User: The target is a bacterial DUF1844 domain-containing protein: MEHNDRNDQLFQGLVFQYQQMTMMALGKISRPEGGIQSNLEEASLYIDLLAMIEEKTRGNLSGPLHRFITQTLQDLRLNFVDETQRARAAANGSPDESDAESGDTPQG
The starting antibody Fv, numbered sequentially along each chain: VH: EVQLQQSGAEVVRSGASVKLSCTASGFTLTSYYIHWVKQRPEKGLEWIGWINSKGKTIYVPKFQGKATMTADTSSNTAYLQLSSLTSEDTAVYYCNAQKQIFFLIIEYWGQGTLVTVSA VL: DIVMTQSQKFMSTSVGDRVSITCKASQNLYGMLAWYQQKPGQSPKLMIYSEIFRYTGVPDRFTGSGSGTDFTLTISNMQSEDLADYFCQQTKLHPWTFGAGTKLELK

The predicted pose of the binder on its target:
């Protein structure tokens, strides 16, 4: 019983760690060294890794932990779309937009 | 015993400088961020900045030029120097050593040093 | 700078009560929120970090919760040793900033 409670806390911490790394890579949280820098490839990788963890643990999580990881993924994906749209708008000279938009790529 | 020991209280004249120390015992500072925090009565806590074991610093803008943080790994001691003191600098100054292992935090606080600036 | 607001400066309580201390951030913190306890003449003690994680040795009657900009520290079954000042802190962006504090007092 205590071992399962510990693993639940470690799992919650793991999910938070990936959320933190992703938000730093999206330029939304200060890096430990200071400053704001985005790297969309790095952010995409962290989201993919967390999504893999959710898939591999499906059916083996308590209800609250399942909600936690799925809500975290949803929030990270929305933030990723926001940053992709900002990058697209900056490349086109358009005003920055924070609305979610799927499938966009920077264009010539 | 694990602790951060800060230097004793200081009474200094306006316009002078003071240098406060913060010495770790029972652990080494090499993997910790050393934060300095100012507290005045009824003003709450103000973060000054941090210094890491490689000597990199981050300061809150209002403390740039006022505060200088250094560290000496050979003596396991961090320092905060305050210059051009005014009555606004009268406060308790805390050092805090913080280390993050994955999502977990290890944190130690010094006992605080009262600096009183006299006219 | 991110402004942290603790609207109640004082709260009256009794031993055994459930107490909720609130903190509001001027922008979404993405969970980068800590709670500190401070008793007279002592240094601050970390109670909760990253919005919900209890620091080592903190009793489980202390619970952190929140929603991006609105955060709550809840003390269930309040004990006399819990009478202290409580500060929230954001760790999202430099410079890190603190709330002004909420002091728990006996009724």
């Amino acid at each position: 019983m205590e071992h399962n409670d510990r693993n639940d806390q470690l799992f919650q911490g793991l999910v938070f760690q990936y959320q933190q790394m992703t938000m730093m890579a999206l330029g939304k949280i200060s890096r430990p060294e200071g400053g704001i820098q985005s790297n969309l490839e790095e952010a995409s990788l962290y989201i993919d890794l967390l999504a893999m963890i959710e898939e591999k643990t499906r059916g083996n999580l308590s209800g609250p932990l399942h909600r936690f990881i799925t809500q975290t993924l949803q929030d990270l994906r929305l933030n990723f779309v926001d940053e992709t749209q900002r990058a697209r708008a900056a490349a086109n000279g358009s005003p920055d937009e924070s609305d979610a938009e799927s499938g966009d790529t920077p264009q010539g | 015993e694990v602790q951060l020991q800060q230097s004793g209280a200081e009474v200094v004249r306006s316009g002078a400088s003071v240098k406060l120390s913060c010495t770790a015992s029972g652990f080494t500072l090499t993997s910790y961020y050393i934060h300095w925090v100012k507290q005045r009565p009824e003003k709450g806590l103000e973060w000054i900045g941090w210094i890491n074991s490689k000597g990199k610093t981050i300061y809150v803008p209002k403390f740039q030029g006022k505060a200088t943080m250094t560290a000496d790994t050979s003596s396991n001691t961090a320092y905060l120097q305050l210059s051009s003191l005014t009555s606004e600098d009268t406060a308790v100054y805390y050092c805090n050593a913080q280390k993050q292992i994955f999502f977990l935090i290890i944190e130690y606080w010094g006992q605080g040093t009262l600096v009183t600036v006299s006219a | 700078d991110i402004v942290m607001t603790q609207s109640q400066k004082f709260m009256s309580t009794s031993v055994g009560d459930r107490v909720s201390i609130t903190c509001k951030a001027s922008q979404n913190l993405y969970g980068m929120l800590a709670w500190y306890q401070q008793k007279p003449g002592q240094s601050p003690k970390l109670m909760i970090y990253s919005e919900i994680f209890r620091y080592t040795g903190v009793p489980d009657r202390f619970t952190g919760s929140g929603s991006g900009t609105d955060f709550t520290l809840t003390i269930s079954n309040m004990q006399s040793e819990d009478l202290a000042d409580y500060f929230c802190q954001q760790t999202k962006l430099h410079p890190w900033t603190f709330g002004a504090g909420t002091k728990l007092e006996l009724k």

Model: All structures and binding effects here are computed predictions, not measurements.

User: VL Phe53, in CDR-L2, packs against target Gln12, Gly13 and Phe16. Does binding get worse or better with F53Q?

Model: Worse, the prediction says. Glutamine keeps Gln12 and hydrogen-bonds to the target's Gln9 backbone, but loses Gly13 and Phe16. A polar bond probably cannot replace hydrophobic cover on this helix.

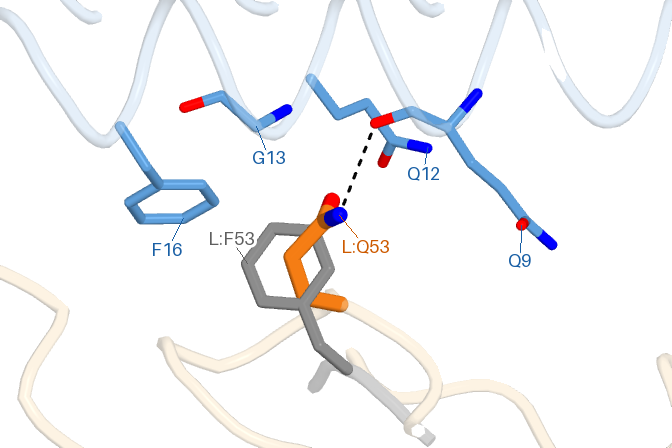
VL F53Q beside target Gln9, Gln12, Gly13 and Phe16, with the old side chain gray, the new orange and the target blue. Dashes in these pictures mark polar contacts in a single prediction; the text follows the consensus of the predictions, so the two can differ.

User: VH Phe102, in CDR-H3, rests on target Leu14 and Gln17. Would F102H strengthen binding?

Model: No, it is predicted to weaken. Histidine reaches only Gln17, and its smaller, more polar ring likely suits this surface less well.

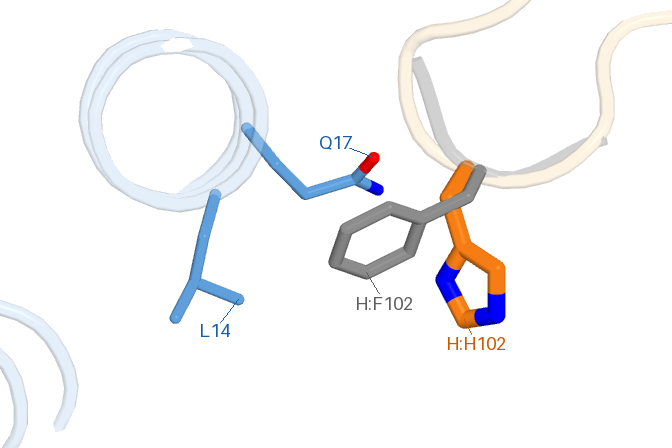
VH F102H with target Leu14 and Gln17.

User: VH Phe103 packs on target Leu10 and Gly13, and its backbone bonds to Gln17. VL Ser50 touches target Phe16. Are VH F102I and F103I with VL S50T tolerated?

Model: No, predicted affinity is lost. VL Thr50 still meets Phe16, but neither isoleucine holds a steady contact. Branched side chains may lack the rings' reach, though no single change can be blamed.

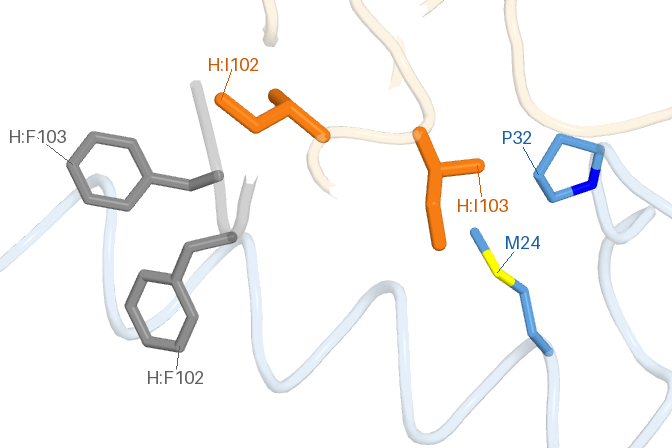
VH F102I and F103I with target Met24 and Pro32, the old binder overlaid on the new pose.

User: VL Leu93, in CDR-L3, contacts target Ile29. Does L93I, together with F103T at that VH helix contact, leave affinity intact?

Model: No, computed affinity drops. VL Ile93 keeps Ile29, but the pose shifts and VH Thr103 only grazes target Gln20. Threonine may be too small to anchor the loop.

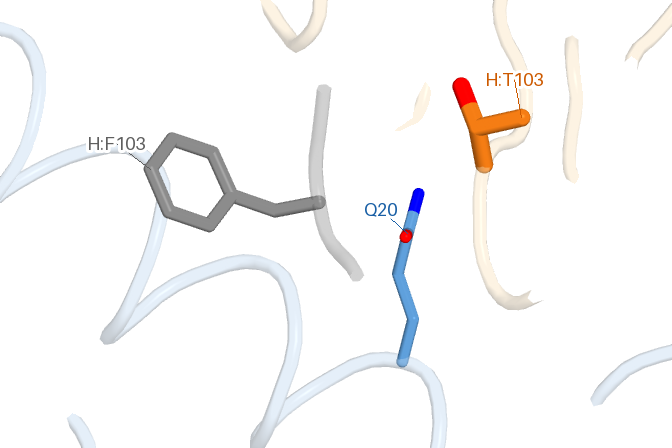
VH F103T with target Gln20, the old binder overlaid on the new pose.

User: VL Tyr30, in CDR-L1, lies against target Met23, Lys28 and Ile29, its backbone bonded to Gln19. Claim: VL Y30D with S50T, beside target Phe16, beats the baseline. Agree?

Model: Disagree; it is predicted to bind far worse, with no reliable placement on the target. Putting a short, charged side chain against methionine and isoleucine is a plausible cause, but it is not tested alone.

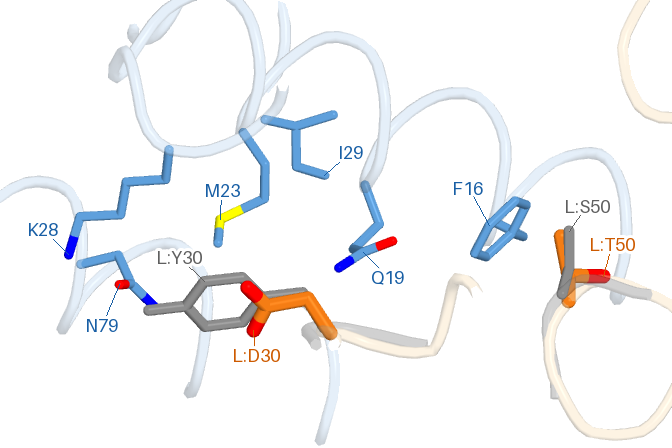
VL Y30D and S50T with target Phe16, Gln19, Met23, Lys28 and Ile29.

User: The VL His94 backbone bonds to target Ser30. Is binding worse or better with VL H94Y, plus S50G and F53Y by target Phe16?

Model: Most likely neither, by the prediction. VL Tyr53 keeps the ring's contacts and bonds to the target's Gln12 backbone. VL Tyr94 adds packing on target Ser30 and Gly34 and a bond to the Pro32 backbone, while VL Gly50 nearly loses Phe16. Gains and losses may cancel.

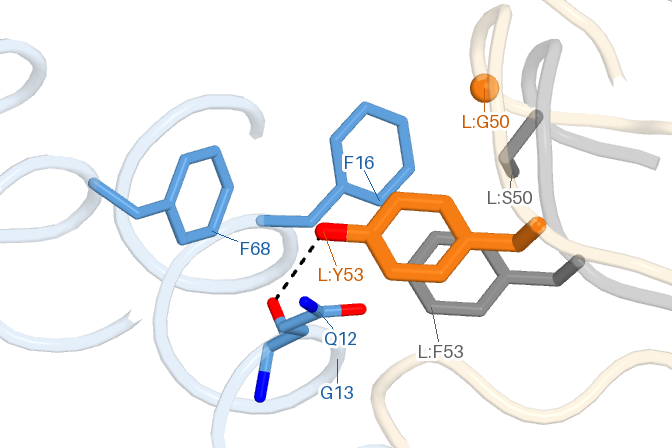
VL F53Y and S50G with target Gln12, Gly13 and Phe16.

User: VH Ile58, in CDR-H2, skims target Glu33 and Gly34. Would VH I58H, with F102E and F103L replacing the rings on the helix, strengthen binding?

Model: No, predicted binding weakens sharply, and the complex cannot be modelled with confidence. Removing both rings while placing a charge near target Leu14 may be responsible.

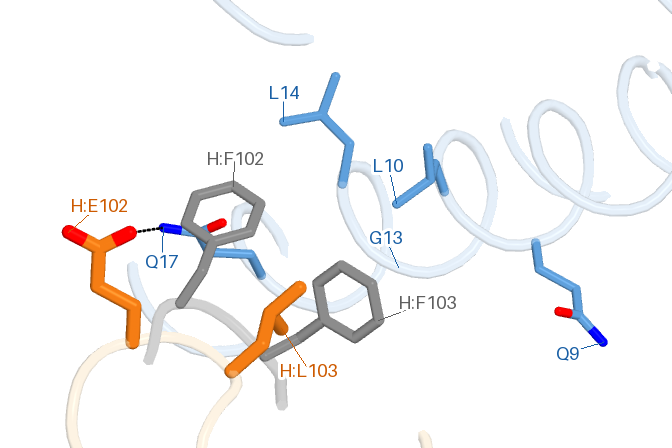
VH F102E and F103L with target Leu10, Gly13, Leu14 and Gln17.

User: VH Trp50 packs on target Glu33, and VH Lys56 bonds to that residue's backbone. Are VH W50E and K56E tolerated, along with VL F53V by target Phe16?

Model: No, the predicted loss is large, and no dependable pose emerges. Two new carboxylates could repel Glu33, and valine offers Phe16 less surface; these effects cannot be separated.

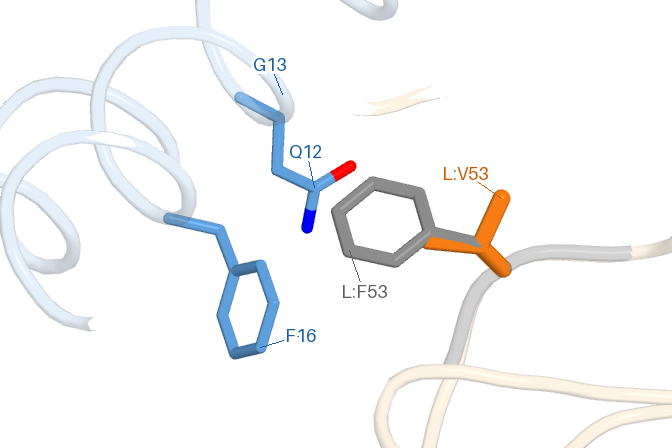
VL F53V, overlaid on the baseline's pose, with target Gln12, Gly13 and Phe16.

User: Does VL L93I alone, at the contact with target Ile29, leave affinity intact?

Model: Yes, predicted affinity is about the same. The pose shifts, isoleucine just brushes target Ser30 and Ile36, and VH Trp50 leaves target Glu33. This tolerance suggests that VH F103T drove the earlier pair's loss.

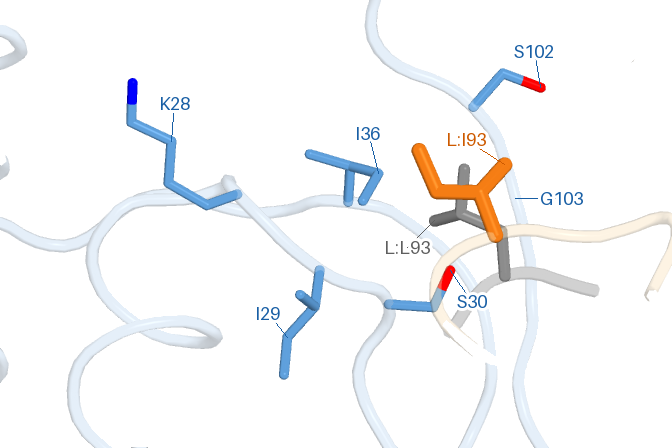
VL L93I with target Ile29, Ser30 and Ile36.

User: VL Lys92 packs on target Ile29 and pairs backbone to backbone with Ser30. Claim: K92R binds better than the baseline. Agree?

Model: Agree, it is predicted to bind better and becomes the baseline. Arginine keeps both contacts and bonds to the target's Lys28 backbone, probably thanks to its longer reach and extra donors. VH Tyr33 also gains packing on target Pro32, and VL His94 on Ser30.

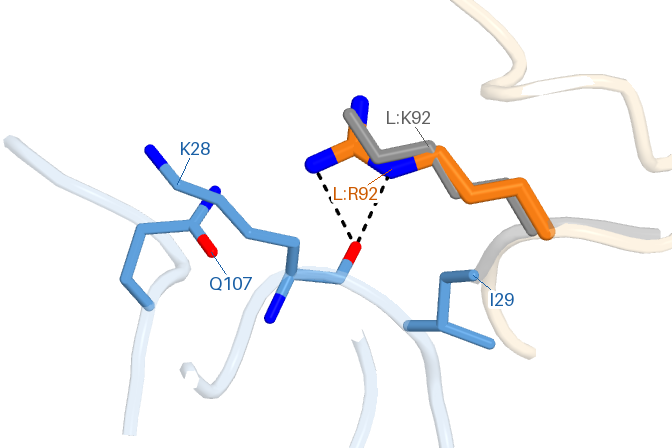
VL K92R with target Lys28 and Ile29.

User: VH Gln100 hydrogen-bonds to target Gln20. Is binding worse or better with VH Q100R plus VL R92K, at the Lys28 contact?

Model: Worse, as modelled. VH Arg100 keeps the Gln20 bond, but VL Lys92 holds only Ile29, and VL His94 loses Ser30. Undoing the previous gain likely explains this; Q100R's own effect is unclear.

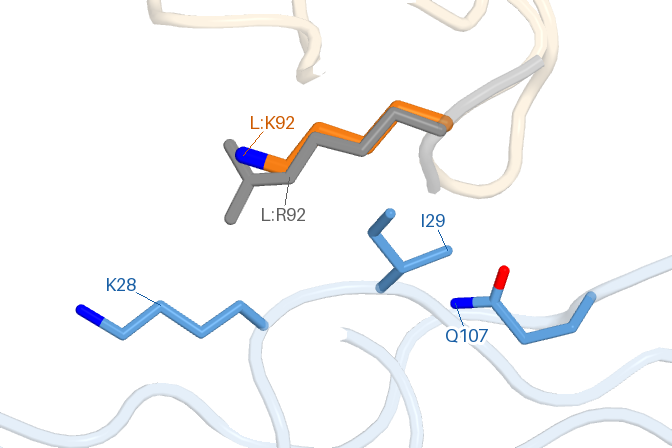
VL R92K with target Lys28 and Ile29.

User: VH Trp50 lies on target Glu33, VL Gly31 hardly reaches target Phe16, and VL Glu51 has no stable contact. Would VH W50M with VL G31L and E51M strengthen binding?

Model: Yes, it is predicted to, and all three enter the baseline. VL Leu31 packs on Phe16, VH Met50 keeps Glu33, and VL Met51 makes no steady contact. VH Ile58 gains target Gly34, while VH Lys56 loses its bond. Extra hydrophobic cover on Phe16 may help, though credit belongs to the set.

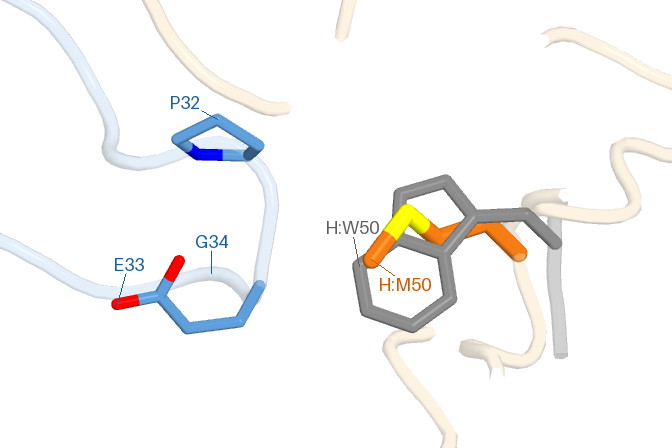
VH W50M with target Pro32, Glu33 and Gly34.

User: VL Arg92 grips target Lys28 to Ser30, and VL Leu93 now touches Ile29 and Ile36. Are R92S and L93F tolerated?

Model: No, predicted affinity falls steeply. Serine keeps only the backbone bond to Ser30. Phenylalanine adds Lys28, but VL Met32 loses Ile29. Losing arginine's grip probably hurts, and the bulkier neighbor may too.

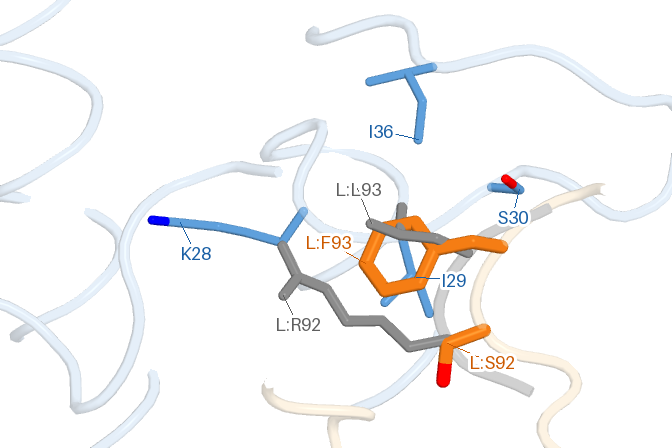
VL R92S and L93F with target Lys28, Ile29, Ser30 and Ile36.

User: Does VL F53L, replacing the ring on target Gln12, Gly13 and Phe16, leave affinity intact?

Model: Yes, computed affinity is about level, and the baseline stays. Leucine keeps only Phe16, which VL Ile52 now joins, while VL Ser50 bonds to target Gln20. Given glutamine's result, hydrophobic contact with Phe16 seems to matter more than aromaticity.

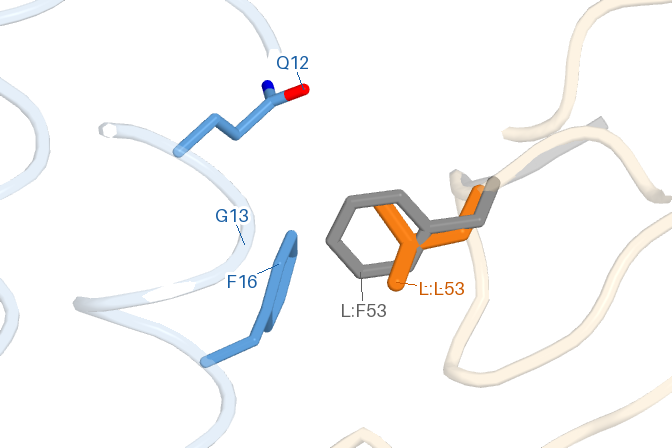
VL F53L with target Gln12, Gly13 and Phe16.

User: VH Tyr33, in CDR-H1, rests on target Pro32, and VH Phe103 on Leu10 and Gly13. Claim: Y33V with F103W beats the baseline. Agree?

Model: Agree, predicted binding improves, and both join the baseline. Tryptophan keeps the old contacts and adds target Leu14 and Phe16. VH Val33 and Asn52 pack on target Glu33, and VH Ser53 hydrogen-bonds to it. The larger ring likely covers more helix, while valine may make room for Glu33; either could contribute.

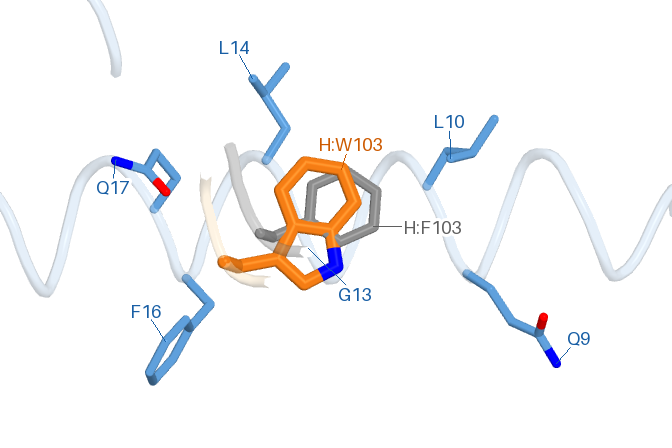
VH F103W with target Leu10, Gly13, Leu14, Phe16 and Gln17.

User: VH Phe102 now touches only target Gln17, and VL Tyr30 still covers Met23, Lys28 and Ile29. Is binding worse or better with VH F102N and VL Y30A?

Model: Worse, according to the prediction. Asparagine bonds to Gln17, but the VH Trp103 backbone stops doing so. Alanine retains just the backbone bond to target Gln19. One hydrogen bond replaces another, so the lost packing probably goes unpaid.

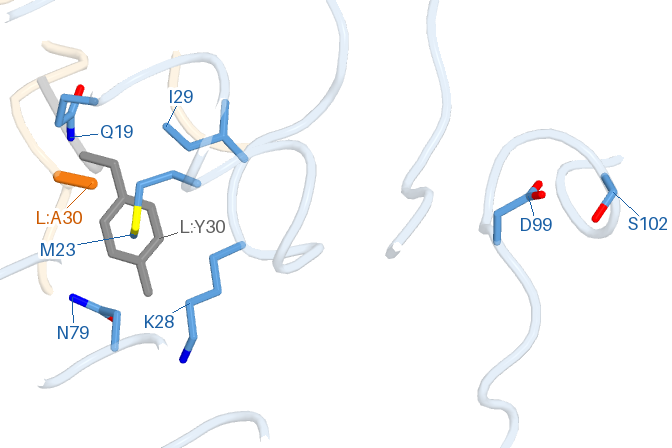
VL Y30A with target Gln19, Met23, Lys28 and Ile29.

User: VH Ser53 bonds to target Glu33 through both backbone and side chain, while VL Met51 has no steady partner. Would VH S53H with VL M51L strengthen binding?

Model: No, predicted binding stays about the same, so the baseline stands. Histidine scarcely meets Glu33, VH Val33 loses it, and leucine makes no stable contact. The contacts do not explain why this costs so little.

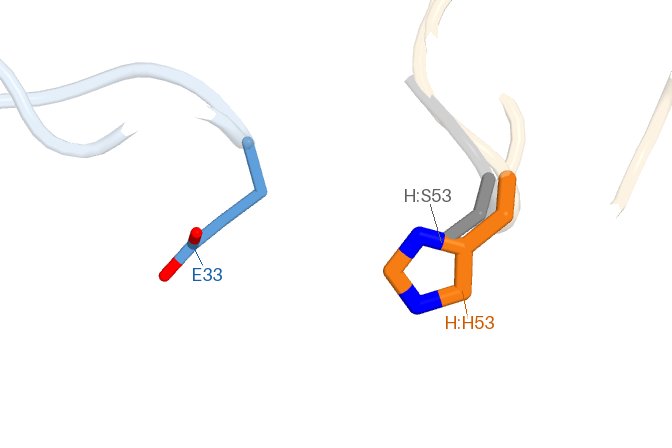
VH S53H with target Glu33.

User: Which design is best overall, and what does this target want?

Model: The best carries VH Y33V, W50M and F103W with VL G31L, E51M and K92R. It is predicted to bind far better than the start, with a confidently modelled interface.

Its sequence is: VH: EVQLQQSGAEVVRSGASVKLSCTASGFTLTSYVIHWVKQRPEKGLEWIGMINSKGKTIYVPKFQGKATMTADTSSNTAYLQLSSLTSEDTAVYYCNAQKQIFWLIIEYWGQGTLVTVSA VL: DIVMTQSQKFMSTSVGDRVSITCKASQNLYLMLAWYQQKPGQSPKLMIYSMIFRYTGVPDRFTGSGSGTDFTLTISNMQSEDLADYFCQQTRLHPWTFGAGTKLELK

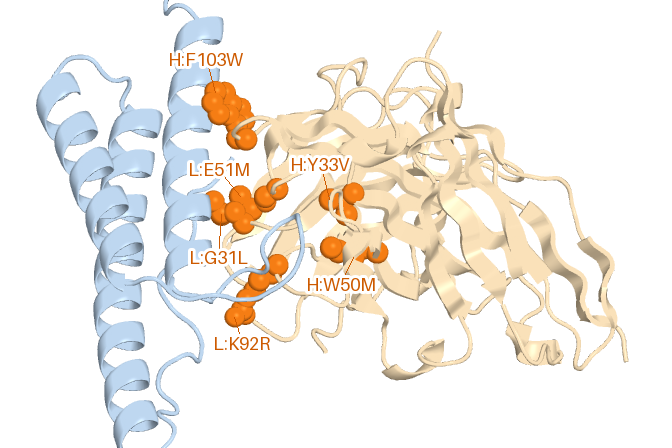
The final complex, target pale blue and binder pale orange, with side chains that differ from the start as orange spheres.

The predictions favor hydrophobic cover along the target helix from Leu10 to Gln17: aromatic rings at VH 102 and 103, with tryptophan at 103 in the best design, and nonpolar side chains around Phe16, such as VL Leu31 and phenylalanine or leucine at VL 53. At the target's Lys28 to Ser30 loop, they favor VL Tyr30 for packing and VL Arg92 for bonding to the backbone, with leucine or isoleucine at VL 93. VH Val33, Met50, Asn52 and Ser53 surround target Glu33, though the serine's bonds appear dispensable.

They disfavor small or polar replacements for VH 102, VH 103 and VL 30, glutamine at VL 53, and shortening VL Arg92. New acidic side chains at the interface also look risky, although they appear only alongside other changes.